The target was a cytochrome b5-like protein from Mytilus.

Target sequence: MSATLRRVHQADSCIISPTTEVVNVQTSKYTLTEVADHQDMTSCWIIIENKVYDVTKFLFEHPGGYDILLEHAGRDATCAFEDVGHSRDAIQILQDYCIGDVIKNK

Starting minibinder sequence: SSEEDRLFGMIMTLGLELKAMNDEEKAKKIKEMIEELEERAKETKSPRMKELYERAKRDYEEDLKEVEARMQ

Structure prediction before any mutation:
Amino acid sequence: MSATLRRVHQADSCIISPTTEVVNVQTSKYTLTEVADHQDMTSCWIIIENKVYDVTKFLFEHPGGYDILLEHAGRDATCAFEDVGHSRDAIQILQDYCIGDVIKNK
Amino acid sequence: SSEEDRLFGMIMTLGLELKAMNDEEKAKKIKEMIEELEERAKETKSPRMKELYERAKRDYEEDLKEVEARMQ
């Protein structure tokens, strides 16, 4: 059993605390249908482990082979992403693109 | 599809790693990826995958030119 996937925060409310250390970040939540609407060069989202990543700017920065990235846009790419081993640094950098969580009704 | 998924993972991983690298490291990693893509294009029995590998290779060749231009 792997317990490495931990929630960073568990807040549903708006940020009303004066303390900056306790961030009640209201994480946006998206349905699969909403994510599916973002599958082109103007807006490209992917799902990895129930999190939604806006990788539109990533496509423009450096990546070769963005045709393949677009083939996975708008849907769950967890298995494709996990098929290749990732460094902890790569996983940390990926979080810079996170825009919220997916609602999967499972 | 498994071969396509693996290519996706390779591309995503490299793109993320490159963000933490200087231009010398980037050029080295991109060259390694170009060689890997070339080898996979020769070995695959899928015409679609061959096309995808070759397309990705060309994209990385353009990236490499840009990185090398910055390095002088």

All structures were predicted, and the effect of each substitution was inferred from computation rather than measured.

## Variant 1: positions 7, 8, 11 and 26

L7→I/F8→M/I11→A/K26→L greatly reduced predicted binding relative to the starting design. In the binder's first helix, L7 and I11 had rested against target I68, while F8 lay among target I68, L69, H72, A77, A80 and F81. Binder K26, in the second helix, was peripheral. Losing an aromatic ring and trimming a neighbor may have weakened this hydrophobic patch, but the variant could not be placed reliably on the target.

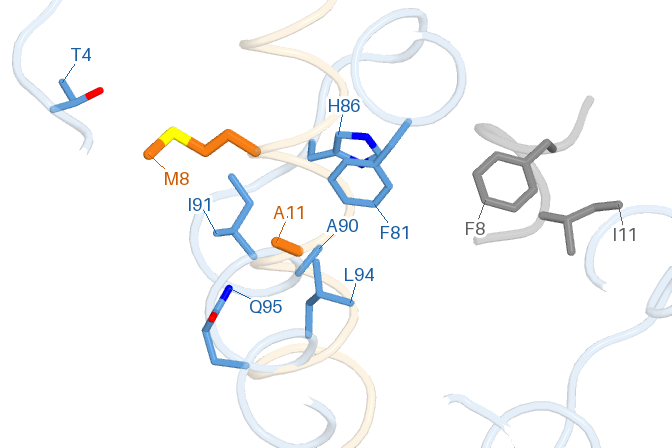
F8→M and I11→A, with the variant laid onto the earlier design's pose, near target F81, H86 and L94; old side chains are gray, new ones orange and target residues blue. In every panel, a dashed line is a polar contact in that particular model; the text counts only contacts that most of the models share.

## Variant 2: positions 11 and 63

Predicted binding was improved by I11→N/D63→E. Binder I11 had touched target G65, I68 and L69; N11 retained I68 and formed a backbone hydrogen bond to target H62. In the binder's third helix, E63 gave up the hydrogen bond that D63 had made to the target G64 backbone, while Y60 gained one to target H62. Better polar pairing with this loop may explain the gain. Both substitutions were carried forward.

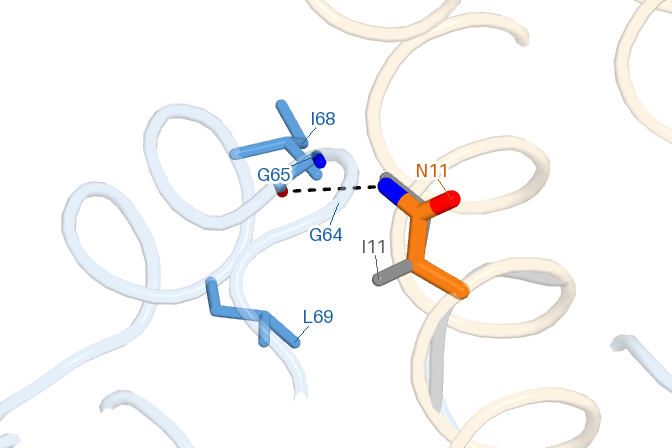
I11→N beside target G64, G65, I68 and L69.

## Variant 3: positions 5 and 63

D5→Y/E63→R gave a much poorer predicted binder than the best design so far, variant 2. Binder Y5 lay against target H72 and A80 but lacked the aspartate's hydrogen bond to H72. Binder R63 reached the backbone of target E61, while binder Y60 lost its hold on target H62. The new contacts apparently did not compensate for the lost hydrogen bonds.

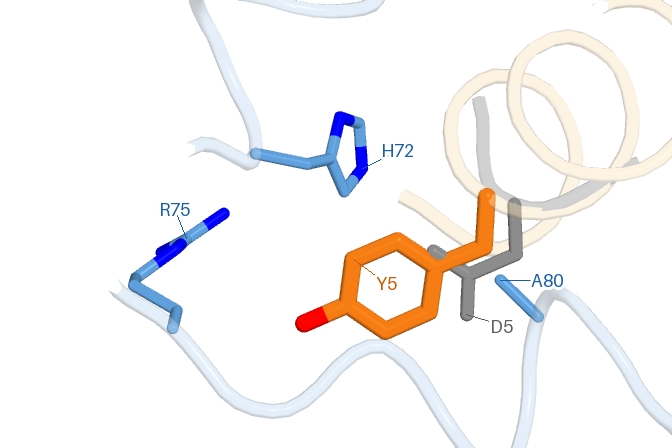
D5→Y with target H72, R75 and A80.

## Variant 4: positions 7 and 52

L7→N/L52→F was predicted to destabilize the complex. Binder F52 met target D67 and I68 more fully than leucine had, but the polar N7 only grazed I68, which L7 had covered. The salt bridge between binder R6 and target D83 also disappeared. Covering I68 from the third helix seemed a poor replacement for covering it from the first.

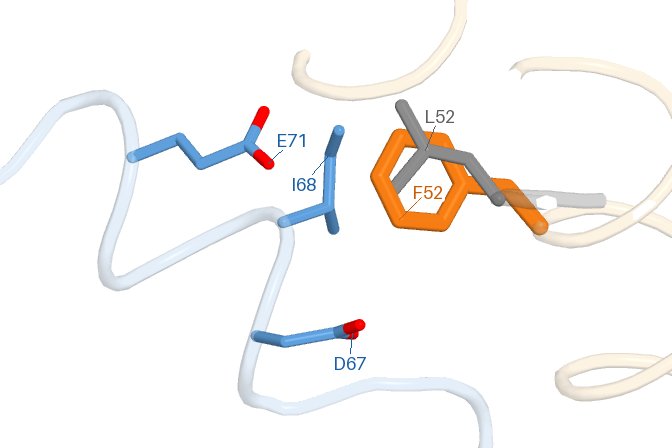
L52→F near target D67, I68 and E71.

## Variant 5: positions 6, 20, 56 and 59

With R6→E/A20→Y/A56→L/D59→L, predicted binding was weaker. Binder Y20 gained contact with target I93, and L56 with target G64 and I68, whereas L59 sat more loosely against target G64 than D59 had. Charge reversal at binder position 6 removed both a salt bridge and a backbone hydrogen bond to target D83, plausibly outweighing the added hydrophobic contact.

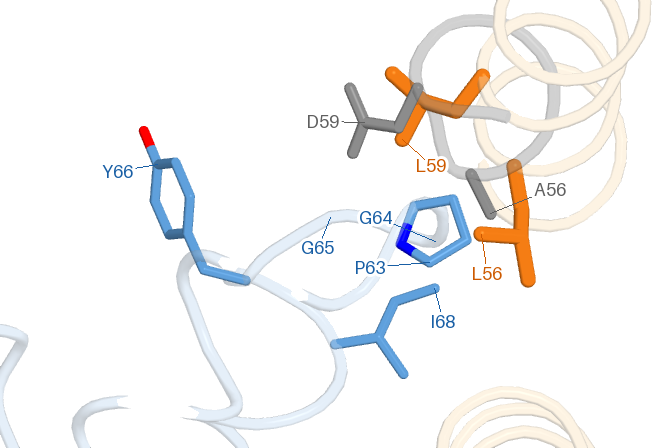
D59→L and A56→L along target P63, G64, G65 and I68.

## Variant 6: positions 4, 11, 12 and 13

E4→L/N11→A/M12→F/T13→I left predicted binding essentially unchanged. Binder M12 had touched target F58, L69 and F81; F12 extended further, to target I46, I48, V55 and L94. Binder I13 traded a hydrogen bond to target H86 for packing against F81, V84 and H86. However, binder L4 and A11 both lost contact with target I68, and A11 lacked the hydrogen bond to target H62. Gains and losses may have canceled, and variant 2 remained the best design so far.

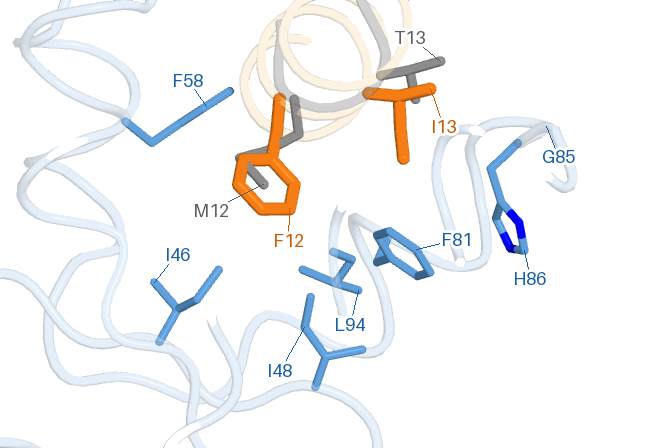
M12→F and T13→I among target I46, I48, F58, F81, H86 and L94.

## Variant 7: positions 8 and 48

F8→L/R48→Q reduced predicted binding. The smaller binder L8 still touched target L69, H72 and A80 and added I68, but no longer reached A77 or F81. In the binder's third helix, neutral Q48 could not maintain the arginine's salt bridge to target E71. Either the shallower packing or the lost charge pair could have been responsible.

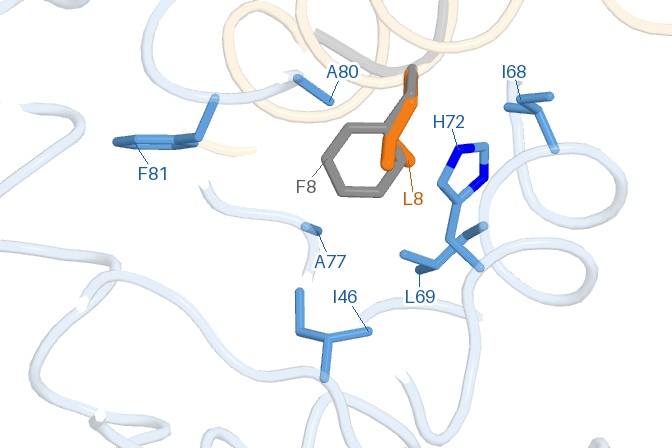
F8→L with target I68, L69, H72, A77, A80 and F81.

## Variant 8: positions 5 and 9

Predicted binding was far weaker after D5→S/G9→W, and no dependable bound arrangement emerged. Binder D5 had hydrogen-bonded to target H72, and G9 had lain just within reach of target A80 and V84. Glycine lets a helix approach a surface closely, so tryptophan probably demanded more room than was available.

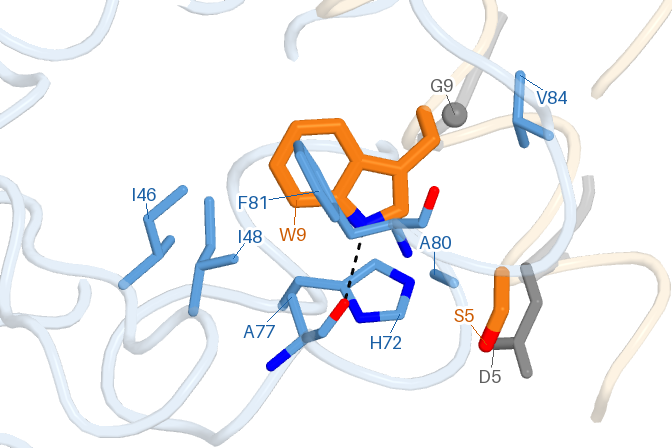
G9→W and D5→S near target H72, A80, F81 and V84.

## Variant 9: positions 9 and 19

G9→P/K19→I was predicted to destabilize the complex severely. Binder P9 pressed against target A80 and V84, but proline lacks the amide hydrogen needed within a helix and may have distorted it. Binder I19 contacted target F58, H62, I93 and Y97 at the cost of the lysine's salt bridge to E61 and hydrogen bond to Y97. Binder R6 also lost its salt bridge to target D83.

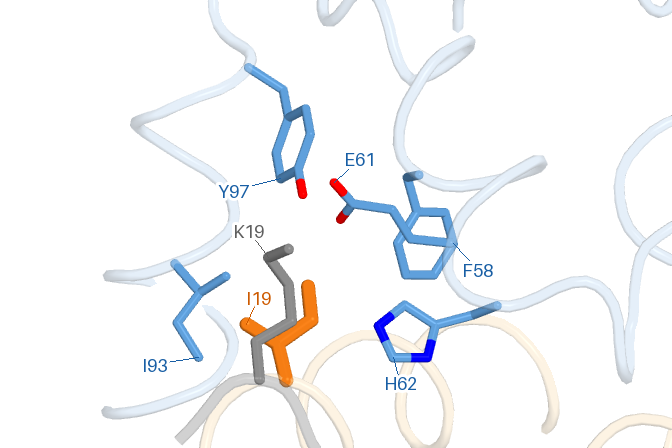
K19→I beside target F58, E61, H62, I93 and Y97.

## Variant 10: positions 4 and 13

E4→S/T13→V produced a better predicted binder. Binder E4 had touched target I68 but placed a negative charge near target E71; S4 hydrogen-bonded to E71 instead. Binder V13, similar in shape to threonine, exchanged the hydrogen bond to target H86 for packing against F81, V84 and H86. Relief of repulsion and a better nonpolar fit were both plausible contributors, and this became the best design so far.

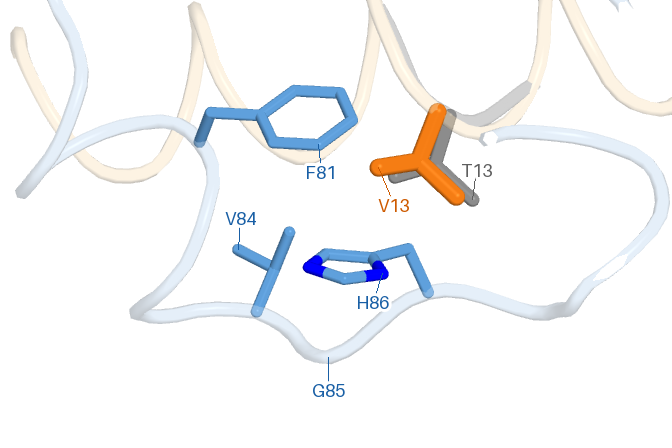
T13→V with target F81, V84, G85 and H86.

## Variant 11: positions 12, 55, 56 and 59

M12→F/R55→N/A56→S/D59→N made predicted binding stronger. Binder M12 had reached target I46, F58 and F81, and F12 added I48, V55, L69 and L94, filling a hydrophobic pocket. In the binder's third helix, N55 replaced a salt bridge to target D67 with a hydrogen bond, S56 bonded to the target G64 backbone, and N59 lay against target G64 and G65.

Small polar side chains appeared to suit the exposed backbone of this glycine-rich loop. F12 had also occurred in variant 6 without a net gain, so its own contribution remained uncertain. All four substitutions were carried forward.

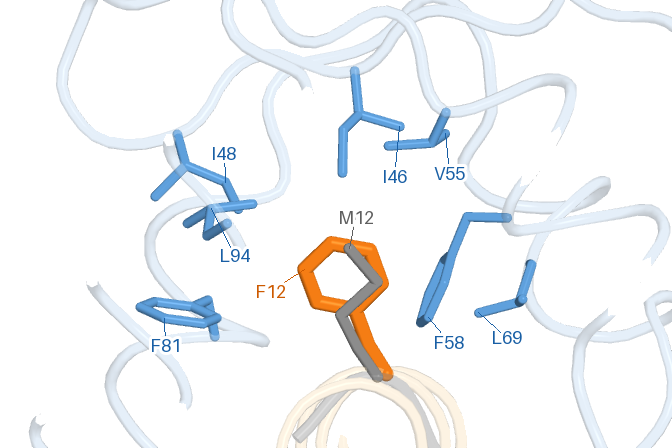
M12→F among target I46, I48, V55, F58, L69, F81 and L94.

## Variant 12: positions 8 and 60

F8→W/Y60→L weakened predicted binding relative to variant 11. Binder W8 kept the phenylalanine's contacts, added target I46, I68 and F81, and hydrogen-bonded to the target L69 backbone. Binder L60 stayed against target P63 and G64 but lost a main-chain hydrogen bond to P63. With so much contact gained, these changes did not readily explain the outcome.

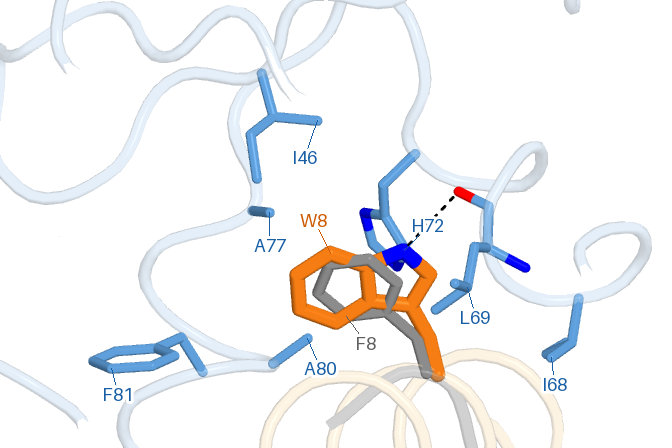
F8→W with target I46, I68, L69, H72, A77, A80 and F81.

## Variant 13: positions 7 and 8

Predicted binding was sharply reduced by L7→F/F8→K. Binder F7 contacted target I68 as leucine had. Binder K8 formed a salt bridge with target E71 but left L69, A77 and A80, and binder D5 lost its hydrogen bond to target H72. A surface charge pair was probably a poor exchange for an aromatic ring in a nonpolar site.

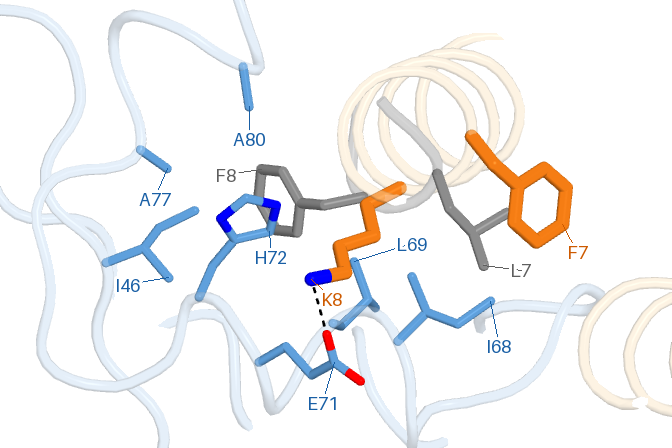
F8→K and L7→F near target I68, L69, E71, H72 and A80.

## Variant 14: positions 9, 15, 52 and 56

G9→Y/G15→H/L52→T/S56→L yielded a far poorer predicted binder, whose position on the target was uncertain. Binder G9 had faced target A80 and V84, and G15 target F58 and H62, so rings at these positions may have held the helix away. The substitutions also removed the leucine that touched target E71 and the serine hydroxyl suited to the target G64 backbone.

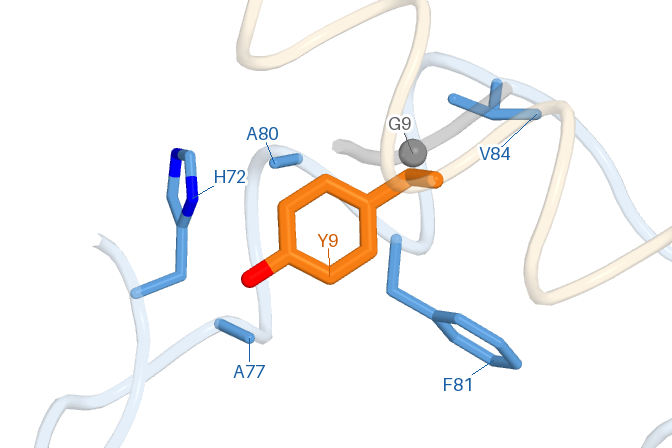
G9→Y beside target H72, A77, A80, F81 and V84.

## Variant 15: positions 12 and 16

F12→P/L16→W greatly weakened predicted binding, leaving no reliable model of the complex. Binder F12 had filled the target's hydrophobic pocket, and L16, a helical turn away, had fitted against target F58, A90, I93 and L94. Proline probably vacated the pocket and disturbed the helix, while tryptophan may have crowded the adjoining surface.

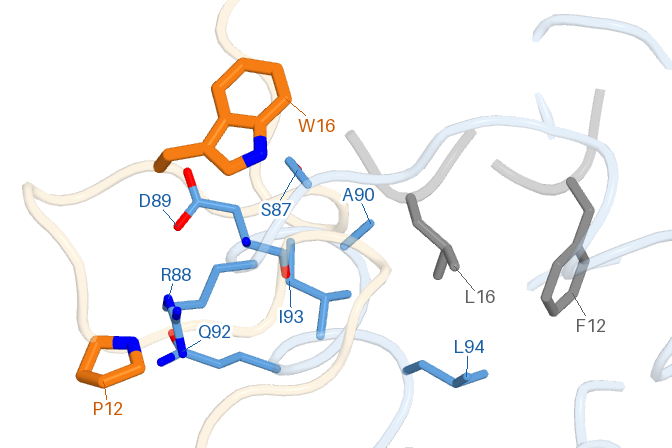
F12→P and L16→W, with the variant laid onto the earlier design's pose, near target S87, A90, I93 and L94.

## Variant 16: positions 9 and 12

For G9→M/F12→Y, predicted binding was much weaker and the binding mode unresolved. Tyrosine added a hydroxyl to a binder ring surrounded by nonpolar target residues such as I46, V55 and L94, where burial would be costly. Methionine may also have crowded target A80 and V84, and every other variant replacing binder G9 had likewise fared badly.

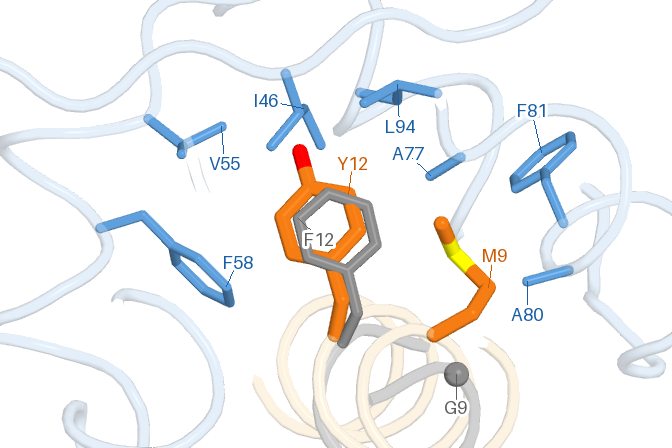
F12→Y and G9→M with target I46, V55, F58, A80, F81 and L94.

## Variant 17: positions 12 and 20

F12→A/A20→L was predicted to destabilize the complex. Of the target's pocket residues, binder A12 reached only F81. Binder L20 kept the alanine's contact with target D89 and added I93, but this gain at the rim apparently could not offset a largely empty pocket.

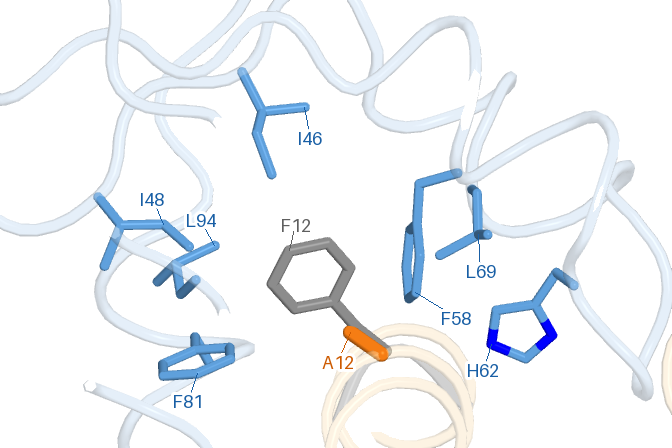
F12→A with target I46, I48, F58, L69, F81 and L94.

## What the predictions favored

Variant 11 was the best design overall, with much stronger predicted binding than the start and a confidently modeled interface. It carried E4→S/I11→N/M12→F/T13→V/R55→N/A56→S/D59→N/D63→E.

Final sequence: SSESDRLFGMNFVLGLELKAMNDEEKAKKIKEMIEELEERAKETKSPRMKELYENSKRNYEEELKEVEARMQ

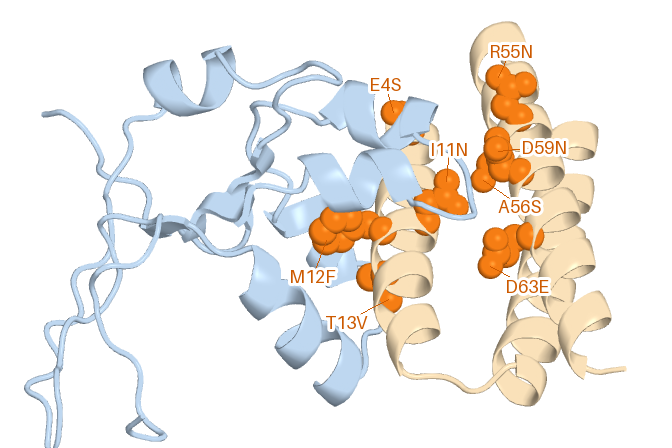
The final complex, with the target pale blue, the binder pale orange and side chains that differ from the start shown as orange spheres.

Because substitutions always came in groups, preferences at single positions remained inferences. The predictions favored a hydrophobic face on the binder's first helix: phenylalanine at 12 for the target pocket lined by I46, I48, V55, F58, L69, F81 and L94, and another at 8 against target L69, H72, A77 and A80. Aliphatic binder residues flanked them, with L7 on target I68, V13 on target F81 and V84, and L16 on target A90, I93 and L94. Glycine at binder position 9, and perhaps 15, appeared to allow close approach.

Around this core, the predictions favored polar partners: binder D5 for target H72, R6 for D83, N11 for H62 and R48 for E71, with small neutral polar residues at binder positions 55, 56 and 59 along target G64 to D67. They argued against proline in the first helix, bulk at binder position 9, a charge at 8, a hydroxyl or a very small side chain at 12, and an acidic residue at 4 beside target E71.